The target is the Fe-S cluster assembly protein SufT from Bacteria.

Target sequence: MRADREHVTFQRPVMVELVPYGTPIEIGAGMTGHITQALGGNFTLVVDGQMVRLKGSDADAIGKDAADAQQHPEPEDDDGADLHTRIYRALATCYDPEIPVNIVELGLIYACEIEPLDDGRSLVRIQMTLTAPGCGMGEVLANEVADKVLALRGVGEVKVDLVFDPPWDRYRMSEAAQLALGL
Starting binder sequence: GAREELEELAKFYAKARKIAIELIEKEGDQEAGIKLFILSNEYTAKMYVELTKKGISPEEIPEVFEYYGRLQ

Folding the sequences together gives this model.
């Protein structure tokens, strides 16, 4: 796993989430930090010894634009693939803020079901977990999942359910992810 | 007995997670930090289920939630 550290200075006050807790905190202008991840449309930084998540919509606060939060190109939504495939591609753009592995490769998706709605669109039901329960970043991540799946053509409603039984373990990660992390 | 042992183990893994975050910050230590973070989270997830099965709310062990809150 390679870390590219980039020093930044906050150019305006901005609300960020403390990782992994999800606690909103304000970072003041002039504070400095380092980017540890820029994946899935968000930044993870270390500021004053604390790991925080900055939304890509606030990239200007660190002198970046929203495109700088995506180190991997977003796949196109509609390339002729079926909806289930398109959902999993969208899920694969969601990342754990501390572990540079997308949530599909981490094994966080326990179930994904597609049901028709009366208007011809689909309801997507997702059961997902976190690597550890009791942290507020779970709600942030679940909302990101819901937003990305709702944005897909043909999706009318998304329900994301956070579940913690059975508990997550490292063997739920793909073999490739386990090897890349030295596990 | 067993409740007290589970609580102490939960506190141990919460502390390990904090150390892992510090290691993730350091260049050259990030890989070890990520490994420790994953392992400590895995055991915390298992302890959460075991505590819940015994009727022990994780909120009754504030060290599991100690890192939550304002750090200003």

Every structure and every effect on binding described here was computed by a prediction model, and none has been confirmed by experiment.

The starting binder served as the first incumbent, the design against which each mutant was compared. The first mutant carried Ile38→Val. Ile38, on the binder's second helix, lay against the target's Ile99, Trp168 and Leu183. The predicted effect was neutral, and the incumbent stayed. Val38 kept all three neighbors, probably because it is also nonpolar and only slightly smaller.

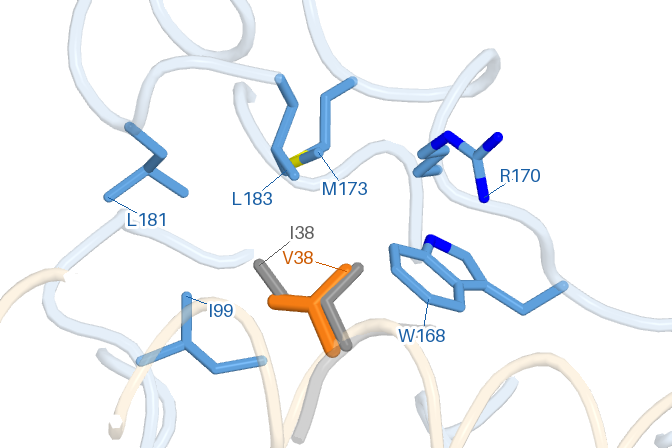
Close-up of Ile38→Val, with the old side chain in gray, the new one in orange and target residues including Ile99, Trp168 and Leu183 in blue. The close-ups each come from a single predicted structure, whose polar contacts are dashed; the text counts only contacts that most of the models share.

The next mutant combined Glu25→Asp/Phe37→Tyr/Glu42→Leu. In the incumbent, Glu25 on helix 1 made a backbone hydrogen bond to the target's Arg5 and touched Val46. Phe37 sat against target Glu98 and Ile99, while Glu42 formed a salt bridge with target Arg170 beside Trp168 and Asp169. The mutations were expected to reduce affinity severely, so the incumbent was kept. The model found no dependable placement for this mutant, which leaves no new contacts to read. Leu42 could not replace the lost negative charge opposite Arg170, a plausible contributor, but the three mutations were not separated.

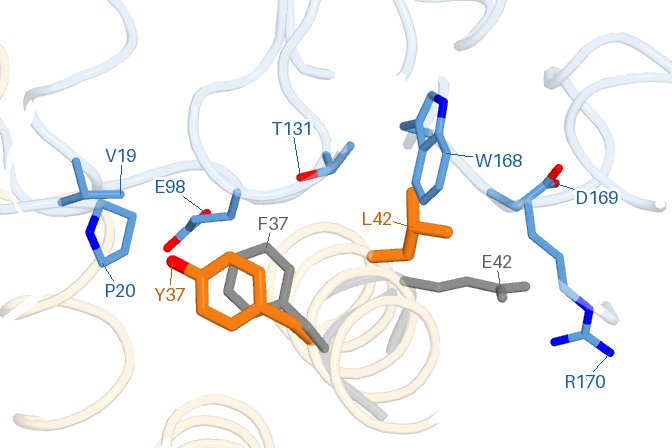
Close-up of Glu42→Leu and Phe37→Tyr, laid onto the earlier design's pose, with target residues including Glu98, Trp168, Asp169 and Arg170.

Glu25→Asn/Lys46→Ser/Tyr67→Gln came next. Glu25 had the contacts just described, Lys46 rested on target Pro167, and Tyr67 on helix 3 covered target Pro20 and Tyr21. No meaningful change in affinity was predicted, and the incumbent stayed. Asn25 preserved the backbone hydrogen bond to Arg5 and the contact with Val46. The smaller Ser46 and the polar Gln67 kept only faint contact with the target, which suggests that the lost contacts mattered little, unless opposing effects cancelled.

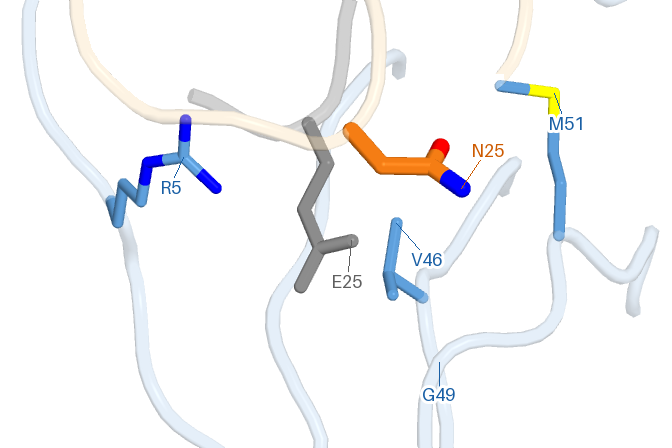
Close-up of Glu25→Asn, with target residues Arg5, Val46, Gly49 and Met51.

The following mutant was Glu25→Leu/Gln30→Thr/Glu42→Ile. Glu25 and Glu42 had the same roles as before, and Gln30 made only slight contact with target Arg2. The predicted effect was strongly negative, and the incumbent was retained. Once more the model could not settle the binder on this site. Ile42, like Leu42 earlier, lacked the charge needed to pair with Arg170, though the blame could not be assigned to one mutation.

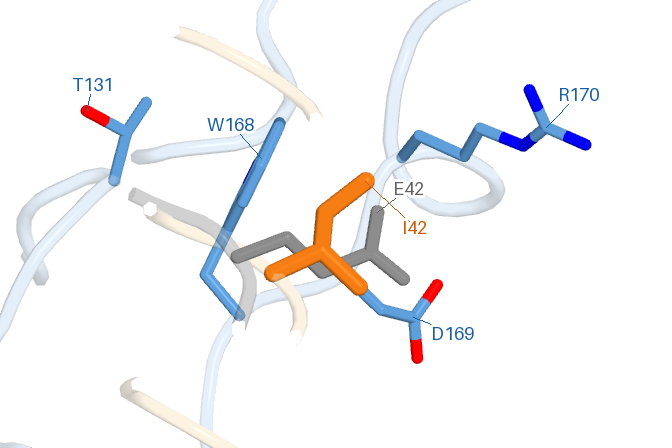
Close-up of Glu42→Ile, with target residues Thr131, Trp168, Asp169 and Arg170.

Next came Lys35→Trp/Glu42→Asp/Val49→Thr. Lys35 lay along target Gly182 and Leu183, Glu42 paired with Arg170, and Val49 touched target Asp165 and Pro167. This mutant was expected to enhance affinity by a large margin, and it became the incumbent. Trp35 formed a side-chain hydrogen bond to the backbone of target Leu181 while still touching Leu183. Asp42 kept the salt bridge, and Thr49 gained a hydrogen bond to the backbone of Phe164. The whole pose also shifted, bringing the binder's Tyr13 against target Pro20, Tyr21 and Cys135, so the gain belonged to the combination.

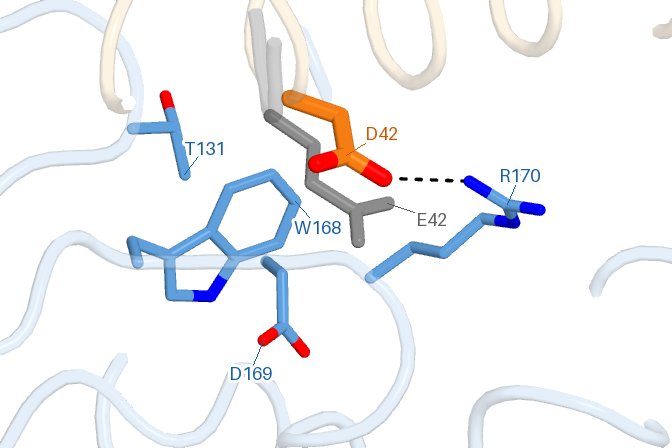
Close-up of Glu42→Asp, with target residues Thr131, Trp168, Asp169 and Arg170.

Asp42→Glu then restored the original residue in this new setting. Asp42 had been in contact with target Asp169 and held a salt bridge with Arg170. The predicted effect was positive, and the mutant became the incumbent. Glu42 kept the salt bridge, added a hydrogen bond to the backbone of Arg170 and reached Trp168. Its longer side chain probably suited this spot better, even with the like charge of Asp169 nearby.

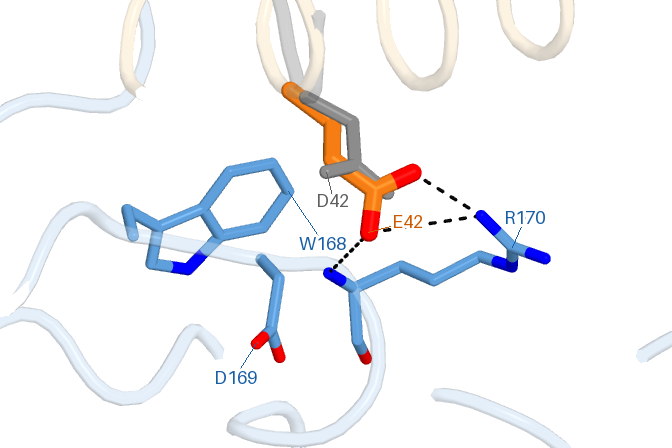
Close-up of Asp42→Glu, with target residues Trp168, Asp169 and Arg170.

Ile24→Leu/Ile38→Phe/Tyr48→Leu was tried next. Ile24 now made only light contact with the target, Ile38 touched Ile99 and Arg170, and Tyr48 lay against Pro133, Gly134 and Phe164. The mutant was expected to reduce affinity, leaving the incumbent in place. Phe38 gained several neighbors, among them Trp168, Met173 and Leu181, but Leu48 kept only Pro133. Losing the broad aromatic ring at position 48 may have contributed, although the mutations were tested only together.

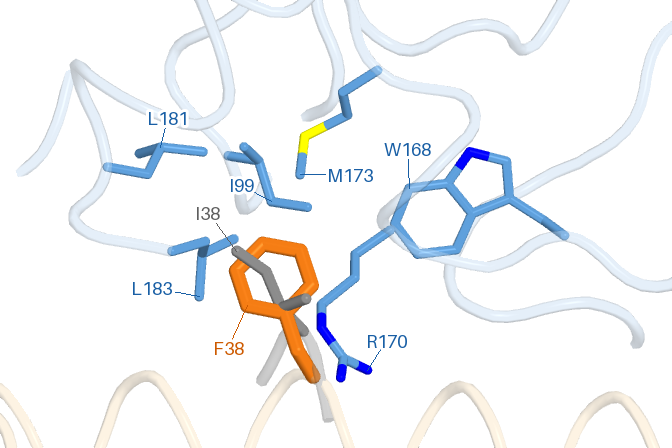
Close-up of Ile38→Phe, with target residues including Ile99, Trp168, Met173, Leu181 and Leu183.

In Arg17→Asn/Thr44→Leu/Thr49→Val, the first residue replaced had formed a salt bridge with target Glu98, a hydrogen bond to the backbone of Val19 and a contact with Pro20. Thr44 had no steady target contact, and Thr49 hydrogen-bonded to the backbone of Phe164. The predicted effect was positive, and this mutant became the incumbent. Asn17 retained only weak contacts, but Leu44 met target Ala132, Val49 returned to Asp165 and Pro167, and Tyr13 gained a hydrogen bond to Glu98. The added nonpolar contact at position 44 may have helped, but no single mutation can be credited.

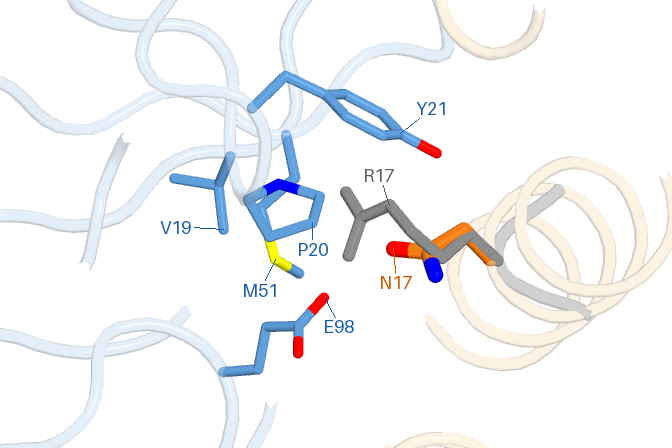
Close-up of Arg17→Asn, with target residues Val19, Pro20, Tyr21, Met51 and Glu98.

Asn41→Arg was tested alone. Asn41 had hydrogen-bonded to target Glu98 and Thr131. The mutation was expected to reduce affinity, and the incumbent stayed. On paper Arg41 looked well placed, with a salt bridge to Glu98, a hydrogen bond to Thr131 and contact with Ala132. Tyr13 lost its hydrogen bond to Glu98, but the contacts as a whole do not clearly explain the decline.

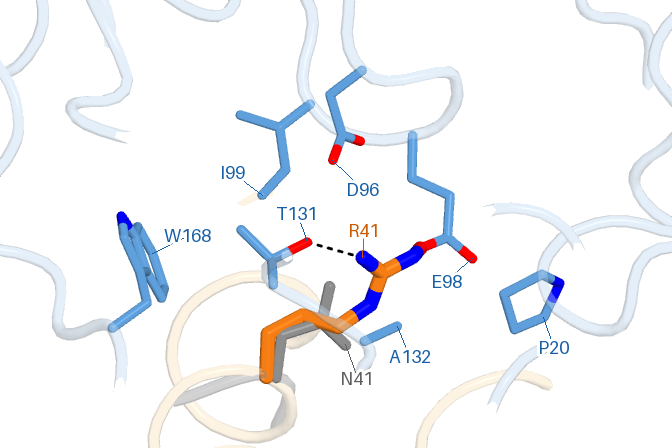
Close-up of Asn41→Arg, with target residues including Glu98, Thr131 and Ala132.

Gln30→Phe replaced a polar residue that only grazed target Ala3 and Thr36. Predicted affinity was essentially unchanged, so the incumbent remained. Phe30 did settle against Thr36 and Pro100, as a large nonpolar ring might, yet the extra contact brought no clear predicted benefit.

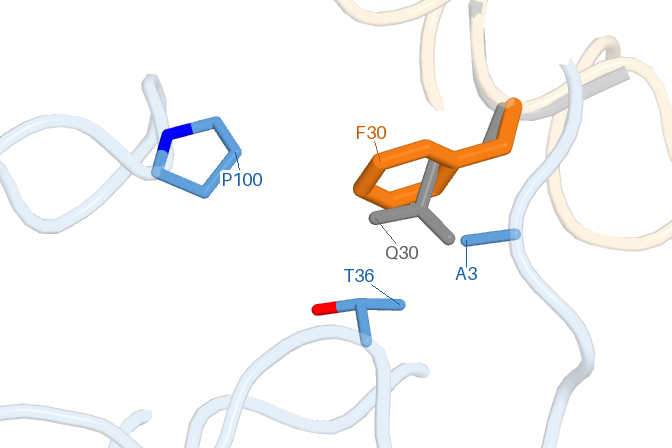
Close-up of Gln30→Phe, with target residues Ala3, Thr36 and Pro100.

Ile38→Val was then repeated in the improved background, where Ile38 touched target Ile99 and Arg170. The predicted effect was again neutral, and the incumbent did not change. Val38 kept both contacts, consistent with this spot accepting either of two similar nonpolar side chains.

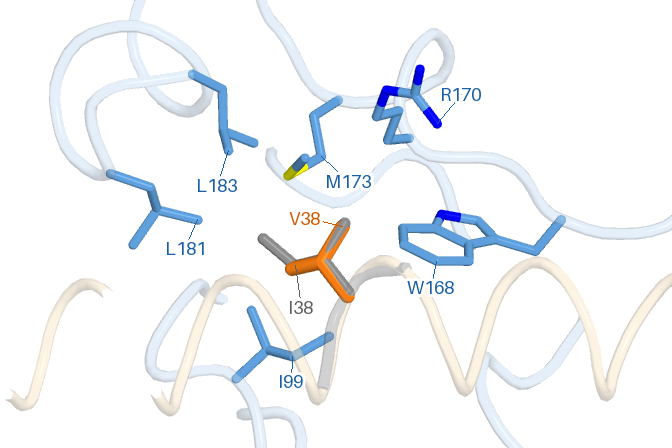
Close-up of Ile38→Val in the later incumbent, with target residues including Ile99, Trp168 and Arg170.

Gln30→Phe/Trp35→Lys/Ala45→Ser followed. Gln30 made little contact, Trp35 bonded to the backbone of Leu181 and touched Leu183, and Ala45 sat against target Pro133 and Trp168. No real change was predicted, and the incumbent was kept. Phe30 again reached Thr36 and Pro100, Lys35 hydrogen-bonded to the backbone of Gly182, and Ser45 did the same with the backbone of Thr131. Ser45 is still small, which may be why it fitted, though gains and losses could have balanced out across the three.

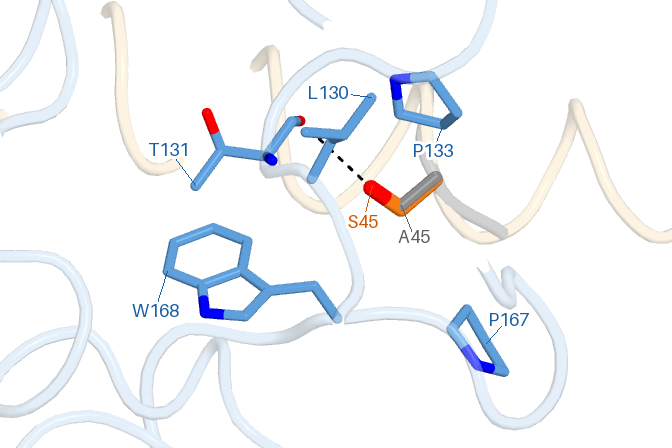
Close-up of Ala45→Ser, with target residues Leu130, Thr131, Pro133, Pro167 and Trp168.

Glu42→Arg reversed the charge of the residue paired with target Arg170. A severe loss of affinity was predicted, and the incumbent stayed. The model no longer placed the binder reliably. Arg42 would have brought a second positive charge towards Arg170, a likely source of repulsion, and the nearby Asp169 evidently did not compensate.

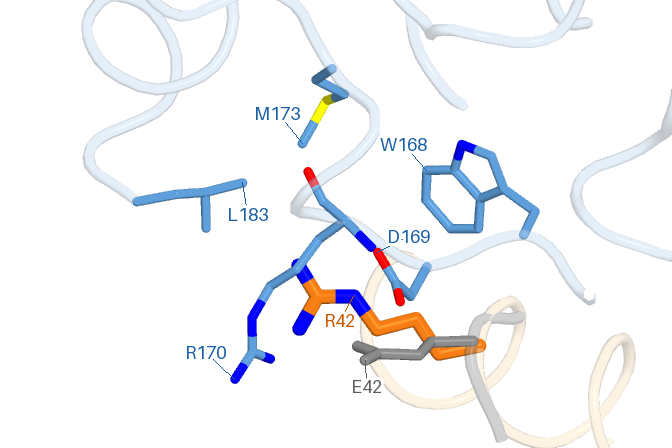
Close-up of Glu42→Arg, laid onto the earlier design's pose, with target residues including Trp168, Asp169 and Arg170.

Glu31→Tyr/Leu44→Met/Ala45→Tyr changed one residue with only faint contact to target Met1 and Leu181, one resting on Ala132, and one against Pro133 and Trp168. The predicted effect was strongly negative, and the incumbent was retained. Contacts were not scarce: Tyr31 reached Leu181, Met44 touched Ala132, Pro133 and Gly134, and Tyr45 met several residues, including a hydrogen bond to Thr129. Val49, however, lost Asp165 and Pro167. Tyr45 is far bulkier than alanine and may have disturbed the fit, but the mutations were not isolated.

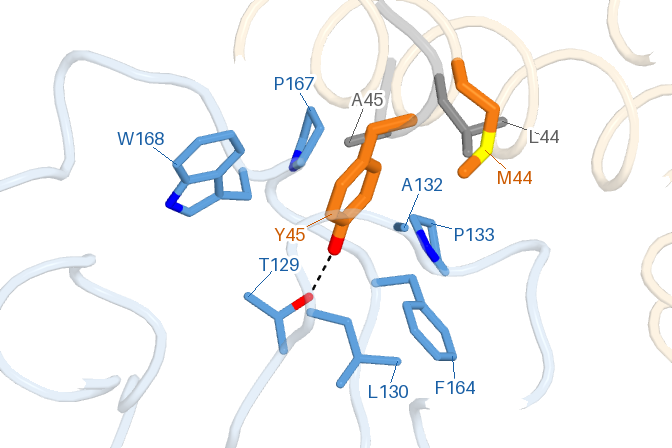
Close-up of Ala45→Tyr and Leu44→Met, with target residues including Thr129, Ala132, Pro133, Pro167 and Trp168.

Trp35→Lys was next tested by itself, removing the ring beside Leu183 and the hydrogen bond to the backbone of Leu181. The predicted effect was neutral, and the incumbent remained. Lys35 hydrogen-bonded to the backbone of Gly182 and touched both Gly182 and Leu183. In this background, the two side chains appeared interchangeable.

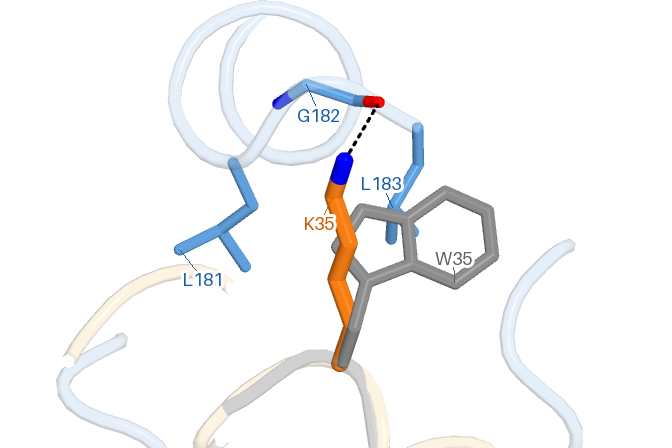
Close-up of Trp35→Lys, with target residues Leu181, Gly182 and Leu183.

Gly69→Trp placed a large aromatic residue on helix 3, where glycine had only brushed target Tyr21. Affinity was predicted to stay about level, and the incumbent was kept. Trp69 covered Leu18 and Tyr21, but Tyr13 lost its hydrogen bond to Glu98 and Pro62 its contact with Gly134, so the gains may have been offset.

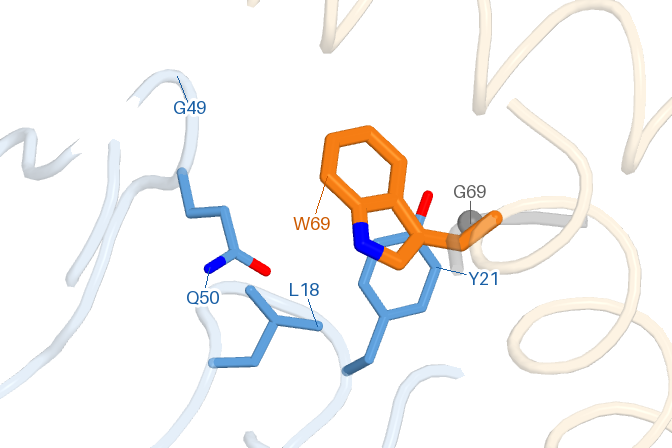
Close-up of Gly69→Trp, with target residues Leu18, Tyr21, Gly49 and Gln50.

Tyr13→Phe/Glu25→Phe/Ala45→Asn altered three contact positions. Tyr13 touched Pro20, Tyr21 and Cys135 and hydrogen-bonded to Glu98, Glu25 made its backbone hydrogen bond to Arg5, and Ala45 lay against Pro133 and Trp168. The mutant was expected to reduce affinity, and the incumbent stayed. Phe13 kept its neighbors but, lacking a hydroxyl, not the hydrogen bond. Phe25 lost the link to Arg5, while Asn45 gained a hydrogen bond to the backbone of Thr131. Lost polar contacts may have contributed, but their separate effects are unknown.

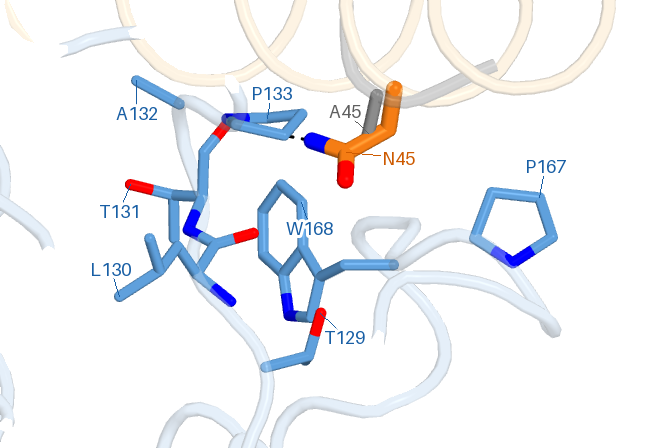
Close-up of Ala45→Asn, with target residues including Thr131, Pro133, Pro167 and Trp168.

The last mutant, Glu42→Tyr, again replaced the partner of target Arg170. The predicted effect was strongly negative, and the incumbent was unchanged. No trustworthy placement emerged. Tyrosine is aromatic and can hydrogen-bond, but it lacks the negative charge for a salt bridge, the likely reason for the failure.

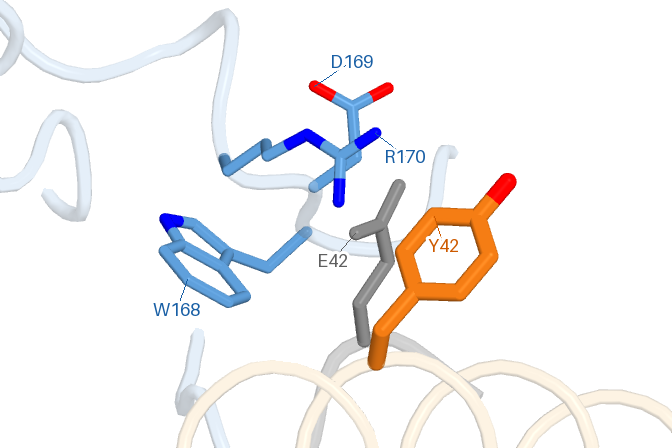
Close-up of Glu42→Tyr, laid onto the earlier design's pose, with target residues Trp168, Asp169 and Arg170.

The best design overall was therefore the incumbent formed by Arg17→Asn/Thr44→Leu/Thr49→Val. It differed from the starting binder by Arg17→Asn/Lys35→Trp/Thr44→Leu, and its predicted gain over that start was large.

Final binder sequence: GAREELEELAKFYAKANKIAIELIEKEGDQEAGIWLFILSNEYLAKMYVELTKKGISPEEIPEVFEYYGRLQ

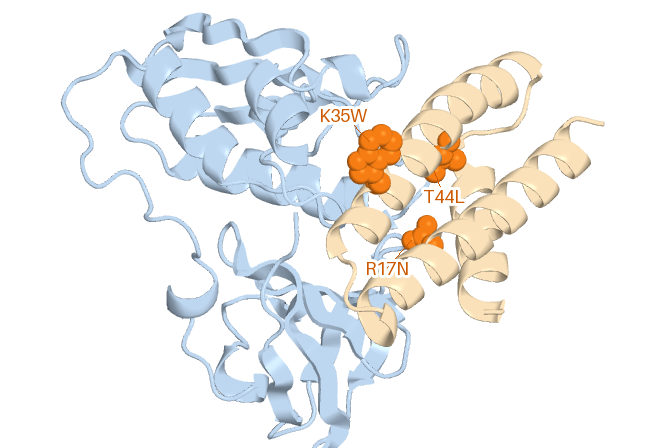
The whole final complex, with the target in pale blue, the binder in pale orange and the side chains that differ from the start as orange spheres.

For this target, the predictions most clearly favor glutamate at binder position 42, facing Arg170. Aspartate was expected to bind less well, and arginine and tyrosine, each tested alone, were strongly unfavorable; leucine and isoleucine appeared only in failed combinations. Position 41 favored asparagine over arginine, despite arginine's added salt bridge.

Around these polar contacts, the second helix mostly supplies nonpolar ones. Position 38 accepted isoleucine or valine, while phenylalanine appeared only in an unfavorable combination. Position 45 seems to want a small side chain: serine was tolerated alongside other mutations, whereas the combinations with asparagine or tyrosine were negative. Leucine at 44 and valine at 49 belong to the best design, but their individual value is unproven, as is that of asparagine at 17. Position 35 accepted tryptophan or lysine in the later background. Tyr13 and Tyr48 also line the interface, and replacing either was tried only within negative combinations.

What to avoid, above all, is losing the negative charge at 42. Bulk at 45 also looks risky, though less certainly. Nor should new contacts be taken as proof of improvement: the added rings at 30 and 69 touched more of the target without a clear predicted gain.